Substitutions in a nanobody against a Micrococcales N-acetyltransferase

The target was an N-acetyltransferase from Micrococcales, possibly one domain of a larger protein. The site lay where strands and loops met a helical surface, mixing hydrophobic side chains with threonines and charged residues.

Target sequence: MDAHVTKHPEQDRYVLTVDGQERGELTYLTSDTTIELPHTFVDPALRGTGLGVRLVREALEDIRDTTDLRVIPTCPFIATWLLKNPEYRDLTRR

Starting binder, a 113-residue nanobody: EVQLVESGGGVVQPGGSLRLSCVASRIDVRDTFMAWYRQTPGNQRDWLATILDDDDILYADSVKGRFTVSRDNAKNTVYLQMNSLRPEDTALYYCRDIGNDYWGQGTLVTVSS

Here is the predicted structure of the unmutated complex.
């Protein structure tokens, strides 16, 4: 299973590809100072594989490393993940 | 399952103020991210504000400085204080538990001269 997370700024989303096929996405809405994360989708056939977590983690790391934007976590999956992963919570405090 | 009940909506003149309440049951408002949204007919719900589990608060630019969120943990309640209301603030206002993806039924705010 060959999985990649890539940013597609032309579509305002991060895309999860698996074996060359799009299987998930994390969409965003930016302002001058914030990036809202309202929606995450992973193909139901990939549930339980850790790829949803990988999509969220890699997107958050990219935002951390390449922007100064403050994360607004309005997606249920991302919100639940941040509650369990406090080391990423500084992204909501920028 | 989570239950969220919004209240405090009504009719107010431009420049006026209202305070909305969202009473939660079967969850603790401290253990999740609680948010306010609003919706006008024919449009998607617009995010307004989120209060995080550590009491940090995030606001949409459209309401920053006019709307304030607070939480009363003893009453398991989240509030939206709306000041300097404008006709474009007329909407159905919803409370949401983001972590559990539950919505209240909404409370109507009408700003009309």
């Amino acid at each position: 299973m060959d999985a990649h997370v890539t940013k597609h700024p032309e579509q305002d989303r991060y895309v999860l590809t698996v074996d060359g096929q799009e299987r998930g996405e994390l969409t965003y809405l930016t302002s001058d100072t914030t990036i809202e994360l309202p929606h995450t989708f992973v193909d139901p056939a990939l549930r339980g594989t850790g790829l949803g977590v990988r999509l969220v983690r890699e997107a958050l790391e990219d935002i951390r490393d390449t922007t100064d934007l403050r994360v607004i976590p309005t997606c249920p999956f991302i919100a639940t993940w941040l509650l369990k992963n406090p080391e990423y919570r500084d992204l909501t405090r920028r | 399952e989570v239950q969220l009940v919004e209240s405090g909506g009504g009719v107010v003149q431009p420049g006026g103020s209202l305070r909305l309440s969202c009473v939660a049951s079967r969850i603790d408002v401290r253990d999740t991210f609680m948010a306010w949204y609003r919706q006008t007919p024919g449009n998607q719900r617009d995010w307004l504000a989120t209060i995080l589990d550590d009491d940090d608060i995030l606001y949409a630019d459209s309401v920053k400085g006019r709307f304030t969120v607070s939480r009363d943990n003893a009453k398991n309640t989240v509030y939206l204080q709306m000041n300097s209301l404008r006709p474009e603030d007329t909407a159905l206002y919803y409370c949401r538990d983001i972590g559990n993806d539950y919505w209240g039924q909404g409370t109507l705010v009408t700003v009309s001269s």

Numbering runs sequentially along each chain, without an antibody scheme. All structures and outcomes were computed, not measured, with each effect judged by comparing predicted interfaces. Each design was built on the best so far, the reference, and compared with it.

At the start, binder F33 in CDR1 lay against target P73, A79, L82, L83 and R89, and framework W47 against target I72 and T74. Aspartates in CDR2 paired with target R70, R89 and R93, while CDR3 met target T74 and P76.

The first design combined I to L at position 98 with D to G at position 101, both in CDR3, and predicted binding deteriorated. Binder I98 had rested on target T74, and D101 on target P76. The variant could not be placed reliably, so its new contacts were unknown. Altered branching at 98 or the missing side chain at 101 could have been responsible.

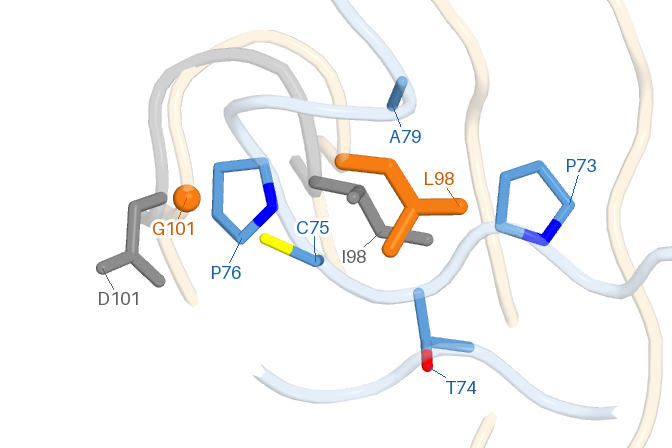
I to L at position 98 and D to G at position 101 near target T74 and P76, with old side chains gray, new ones orange and target residues blue. These views use one predicted model apiece and draw its polar contacts as dashes; the text follows the consensus of the predictions, so the two can differ.

With F to I at position 33, the modelled interaction was severely undermined. The binder's CDR1 ring had covered the largely hydrophobic patch around target P73, A79, L82 and L83, and no dependable complex emerged without it. Isoleucine is also hydrophobic, but presumably lacked the reach and flat face to cover that surface.

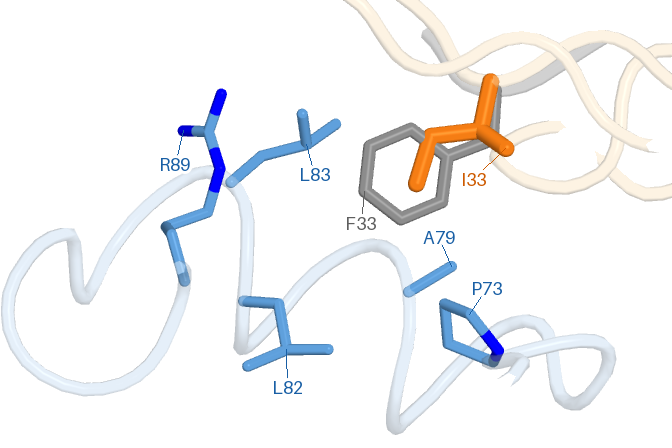
F to I at position 33, with target P73, A79, L82, L83 and R89.

For D to Y at position 101, the prediction was a large loss. The short CDR3 aspartate had sat against target P76, whereas the tyrosine variant found no convincing placement. Aromatic rings often stack well on proline, but this one may have been too bulky for the space.

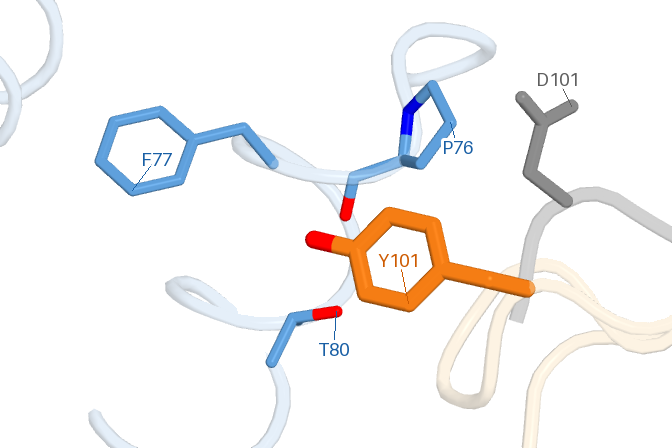
D to Y at position 101, with target P76, F77 and T80.

With L to Y at position 58 and D to G at position 101, predicted engagement faded sharply. Binder L58 in CDR2 had lain against target R70 and I72, and D101 against target P76. The new arrangement was too uncertain to read. Crowding at 58 was plausible, but could not be separated from the effect of the glycine.

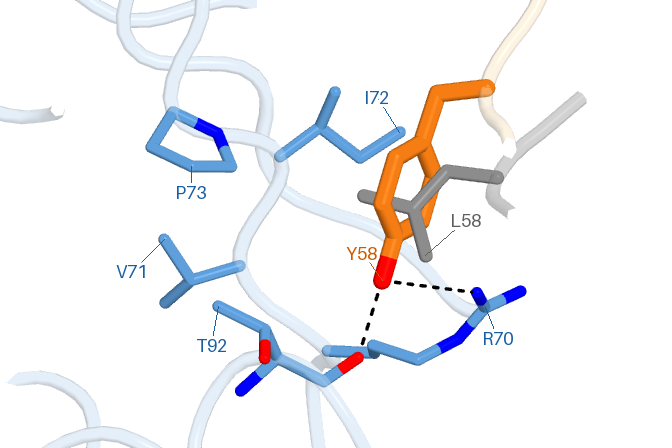
L to Y at position 58, with target R70, I72, P73 and T92.

Pairing F to Y at position 33 with L to F at position 52 was computed to destabilize binding. Binder F33 had occupied the hydrophobic patch, while L52 in CDR2 only grazed target R89 and T92. No reliable complex was obtained. A hydroxyl on the patch or a second ring nearby might each have been hard to accommodate.

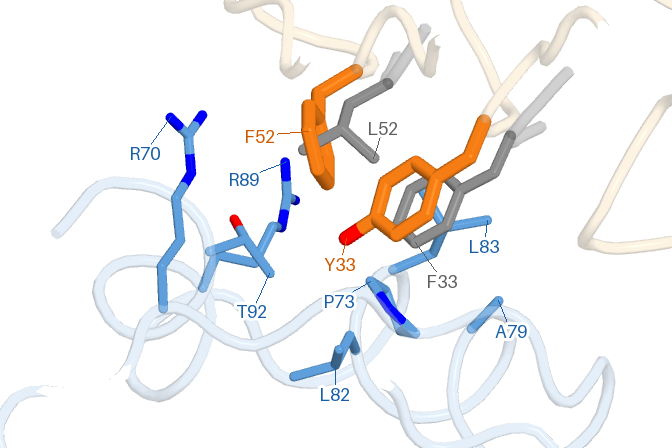
F to Y at position 33 and L to F at position 52, with target P73, L82, L83, R89 and T92.

R to S at position 96 seemed to hurt predicted binding badly. This CDR3 arginine had hydrogen-bonded to the backbone of target T74, and the variant had no trustworthy placement. Serine can donate a hydrogen bond too, but was probably far too short to bridge the gap.

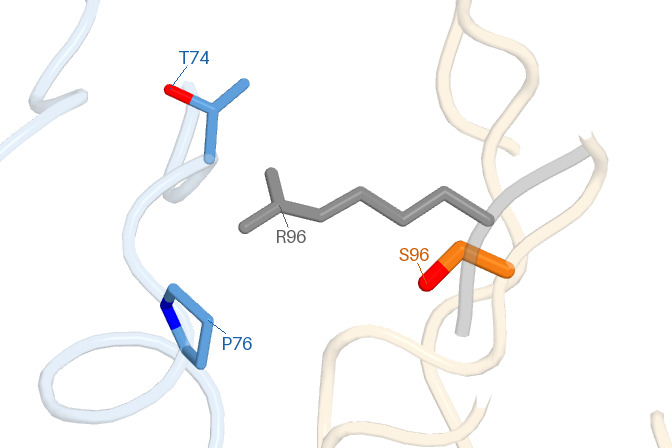
R to S at position 96, with target T74 and P76.

After D to G at position 53 and I to L at position 57, both in CDR2, predicted binding improved, and this design became the reference. Binder D53 had touched target L83 and formed a salt bridge with R89; the glycine kept no lasting contact. Where I57 had only brushed target R70, L57 made a backbone hydrogen bond to it. Binder L52 settled onto target L83, F33 left R89, and D54 lost its salt bridges to R89 and R93. The loop apparently found a better seat despite giving up charge pairs, though neither substitution was isolated here.

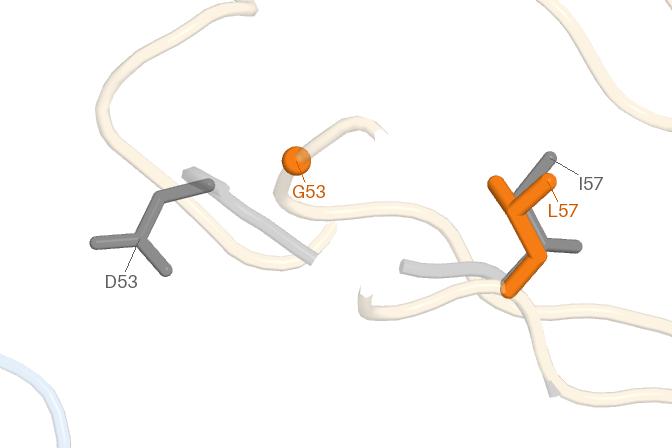
D to G at position 53 and I to L at position 57, with the old binder laid onto the new pose and no target residue close enough to draw.

With G to P at position 99, the modelled interaction was greatly reinforced, and the proline was carried forward. The CDR3 glycine had only skimmed target P76, A79 and T80, whereas proline fitted against A79, T80 and L83 on the helix. Its compact ring probably supplied missing hydrophobic surface, and may also have stiffened the loop.

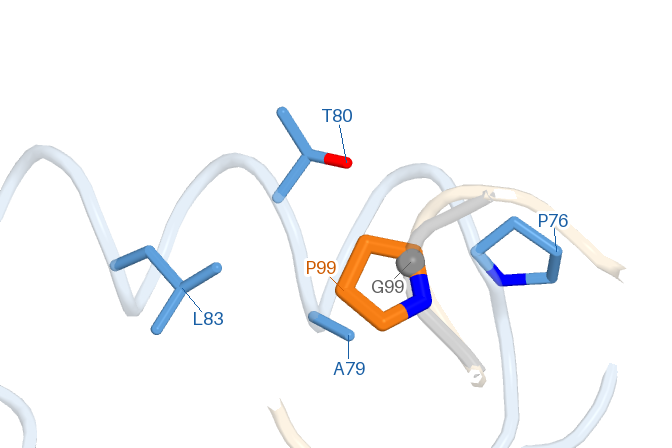
G to P at position 99, with target P76, A79, T80 and L83.

The prediction for L to G at position 58 was a gain, giving a new reference. The leucine had pressed against target R70, I72 and T92, while glycine scarcely reached R70 and I72. Binder L57 moved onto target T92, but L52 left target L83 and D56 lost a hydrogen bond to T92. These contacts did not readily explain the gain; removing bulk may have let CDR2 sit more comfortably.

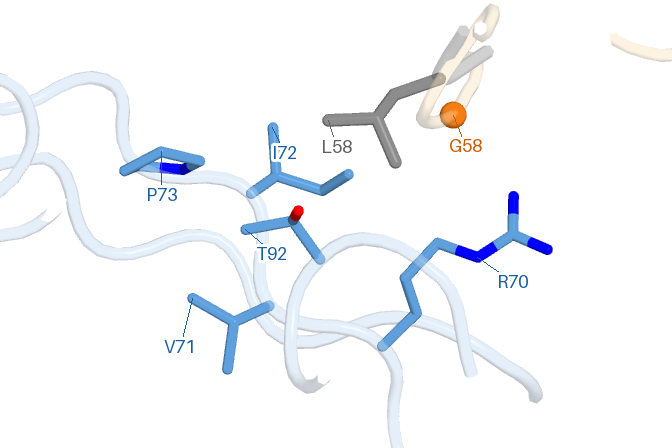
L to G at position 58, with target R70, I72, P73 and T92.

With D to N at position 54, predicted engagement remained steady, and the reference stood. By then this CDR2 aspartate had no persistent target contact, and neither did the asparagine, which probably explained why removing the charge mattered so little.

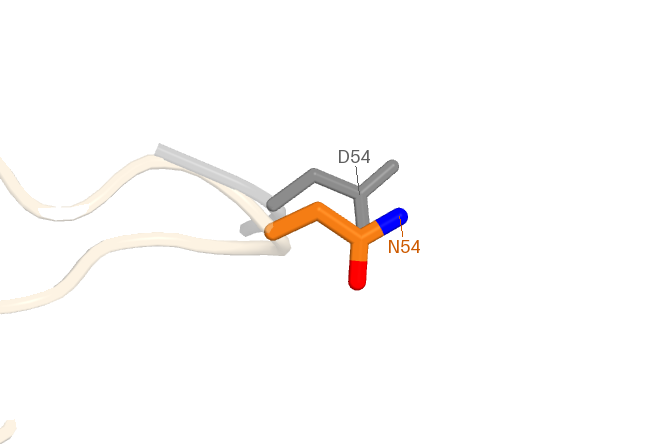
D to N at position 54, with no target residue close enough to draw.

Combining F to P at position 33 with G to S at position 58 was destabilizing in the model. Binder F33 had spanned target P73, A79, L82, L83 and T92, but proline kept only L83. Serine added a hydrogen bond to target R70, which glycine had merely skirted. Binder L52 reached target P73 and T92, and D56 paired with R89, yet L57 left T92 and P99 lost A79 and T80. Uncovering the hydrophobic patch seemed the likelier cause.

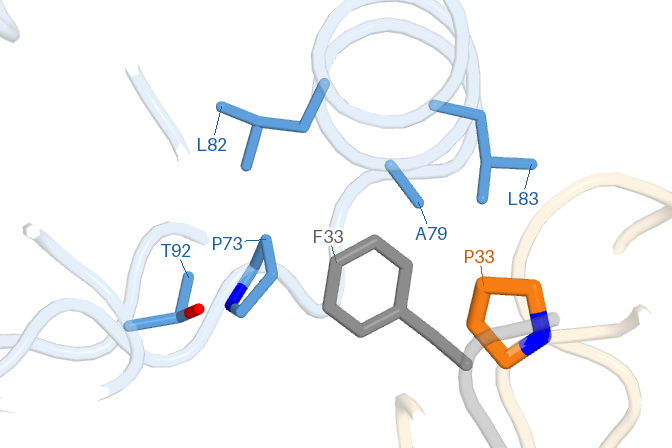
F to P at position 33, with target P73, A79, L82, L83 and T92.

D to T at position 55 together with I to R at position 98 appeared to hurt predicted binding severely. Binder D55 in CDR2 had been salt-bridged to target R93, and I98 had lain against target T74 and A79. The variant could not be positioned with confidence. Losing a charge pair, pushing a long cation onto a largely nonpolar surface, or both could account for this.

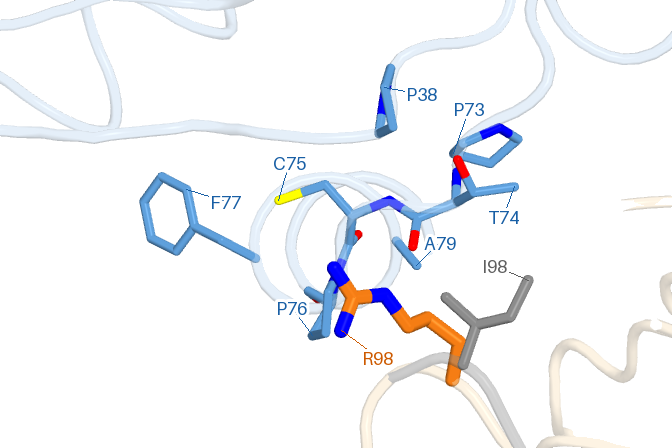
I to R at position 98, with the variant laid onto the earlier design's pose, near target P73, T74, P76 and A79.

After P to F at position 99, predicted binding deteriorated steeply. Proline had nestled against target A79, T80 and L83, and phenylalanine yielded no credible complex. With glycine also inferior, the position seemed to need a compact side chain, a constrained backbone, or both.

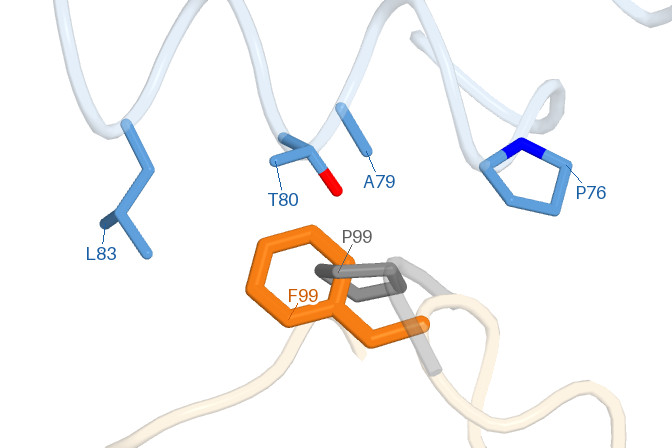
P to F at position 99, with target P76, A79, T80 and L83.

D to T at position 56 left the modelled interaction essentially undisturbed, and was not kept. The CDR2 aspartate had no stable contact in this reference, and threonine only brushed target R70, so little was lost or added.

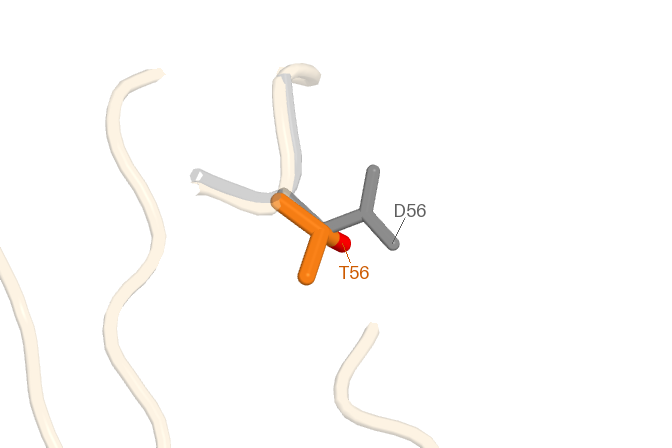
D to T at position 56, with no target residue close enough to draw.

For T to V at position 50 with G to S at position 58, the computed result was a gain, and both entered the reference. Binder T50 in CDR2 had lightly touched target I72 and T74; valine grazed only I72. Serine again hydrogen-bonded to target R70. Binder W47 gained a hydrogen bond to target E36 and D56 one to T92, while L52 returned to target L83 and L57 left T92. A small hydroxyl side chain plausibly suited R70, but valine's share of the benefit was unresolved.

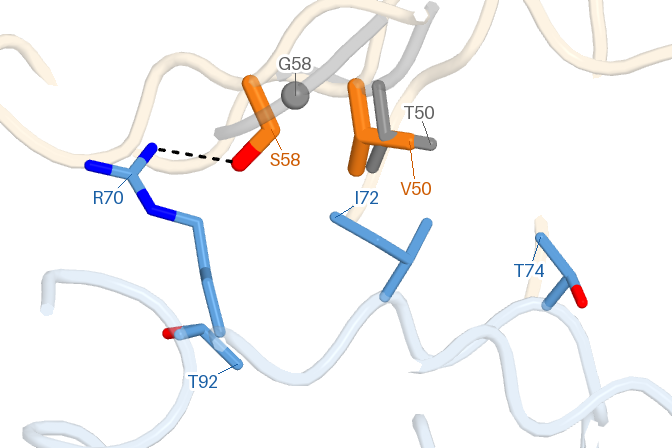
G to S at position 58 and T to V at position 50, with target R70, I72, T74 and T92.

With L to G at position 52 and S to T at position 58, predicted engagement faded. Binder L52 had rested on target L83 and R89, and glycine retained only a slight touch on R89. Threonine kept the hydrogen bond to target R70 and added close contact with R70 and I72, while binder D54 regained its salt bridge to R93. Lost hydrophobic cover at 52 or renewed bulk at 58 may have outweighed those additions.

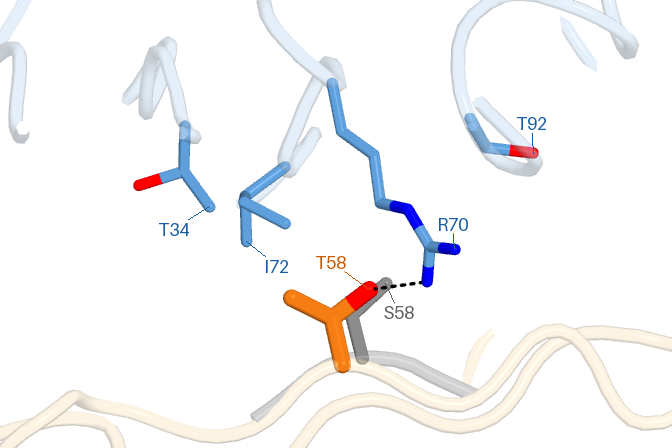
S to T at position 58, with target T34, R70, I72 and T92.

R to E at position 96 was strongly destabilizing in the prediction. The arginine's hydrogen bond to the backbone of target T74 disappeared, and glutamate held no steady contact. A carboxylate cannot donate to a backbone carbonyl, so this result and the serine one suggested a need for both length and a donor.

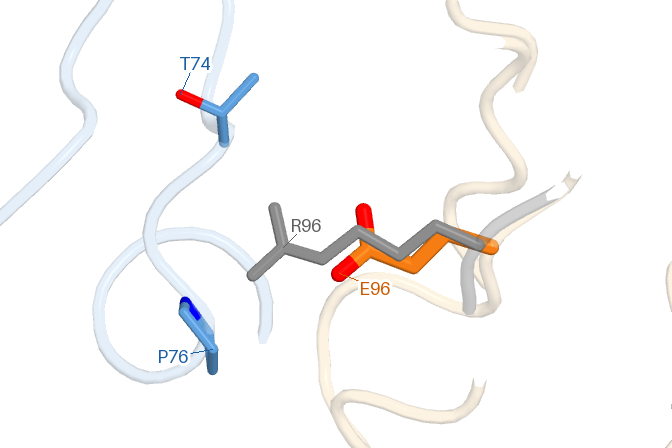
R to E at position 96, with target T74 and P76.

L to I at position 57 seemed neutral for predicted binding, and leucine stayed. Both residues made the same backbone hydrogen bond to target R70, which needs no particular side chain. Since this restored the original residue at little cost, the earlier CDR2 gain probably owed more to glycine at 53.

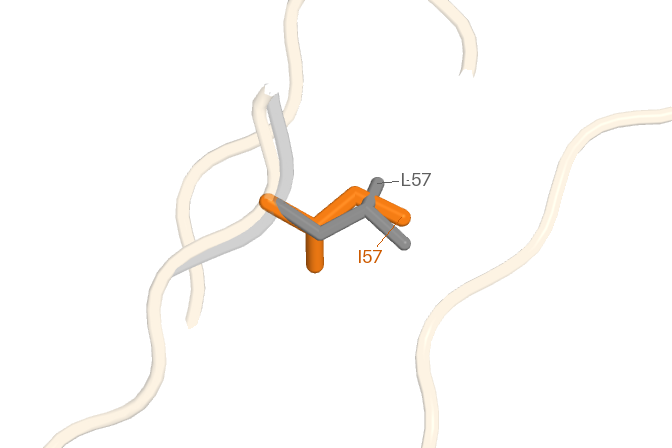
L to I at position 57, with no target residue close enough to draw.

The best design overall carried T to V at position 50, D to G at position 53, I to L at position 57, L to S at position 58 and G to P at position 99. Its interface was modelled with confidence, and its predicted binding was far better than at the start.

Final sequence: EVQLVESGGGVVQPGGSLRLSCVASRIDVRDTFMAWYRQTPGNQRDWLAVILGDDDLSYADSVKGRFTVSRDNAKNTVYLQMNSLRPEDTALYYCRDIPNDYWGQGTLVTVSS

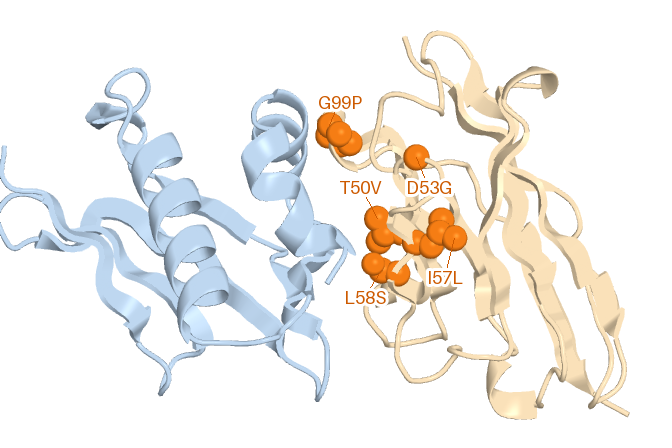
The whole final complex, with the target pale blue, the binder pale orange and side chains that differ from the start as orange spheres.

The predictions favored covering the target's hydrophobic surface around P73, A79, L82 and L83 with phenylalanine at binder position 33 and proline at 99, alongside a long hydrogen-bond donor, arginine, at 96 for the backbone of target T74. Binder L52, I98 and D101 also looked worth keeping, although the evidence for 52 and 98 came only from paired substitutions, and W47 was never varied. In CDR2, the models preferred glycine at 53 and a small residue at 58, with serine and the backbone of 57 bonding to target R70. Single substitutions at 54, 56 and 57 mattered little, and extra salt bridges did not guarantee a better design. The predictions argued against replacing the ring at 33 with a smaller side chain, shortening or reversing the charge at 96, and placing large aromatics at 99 or 101.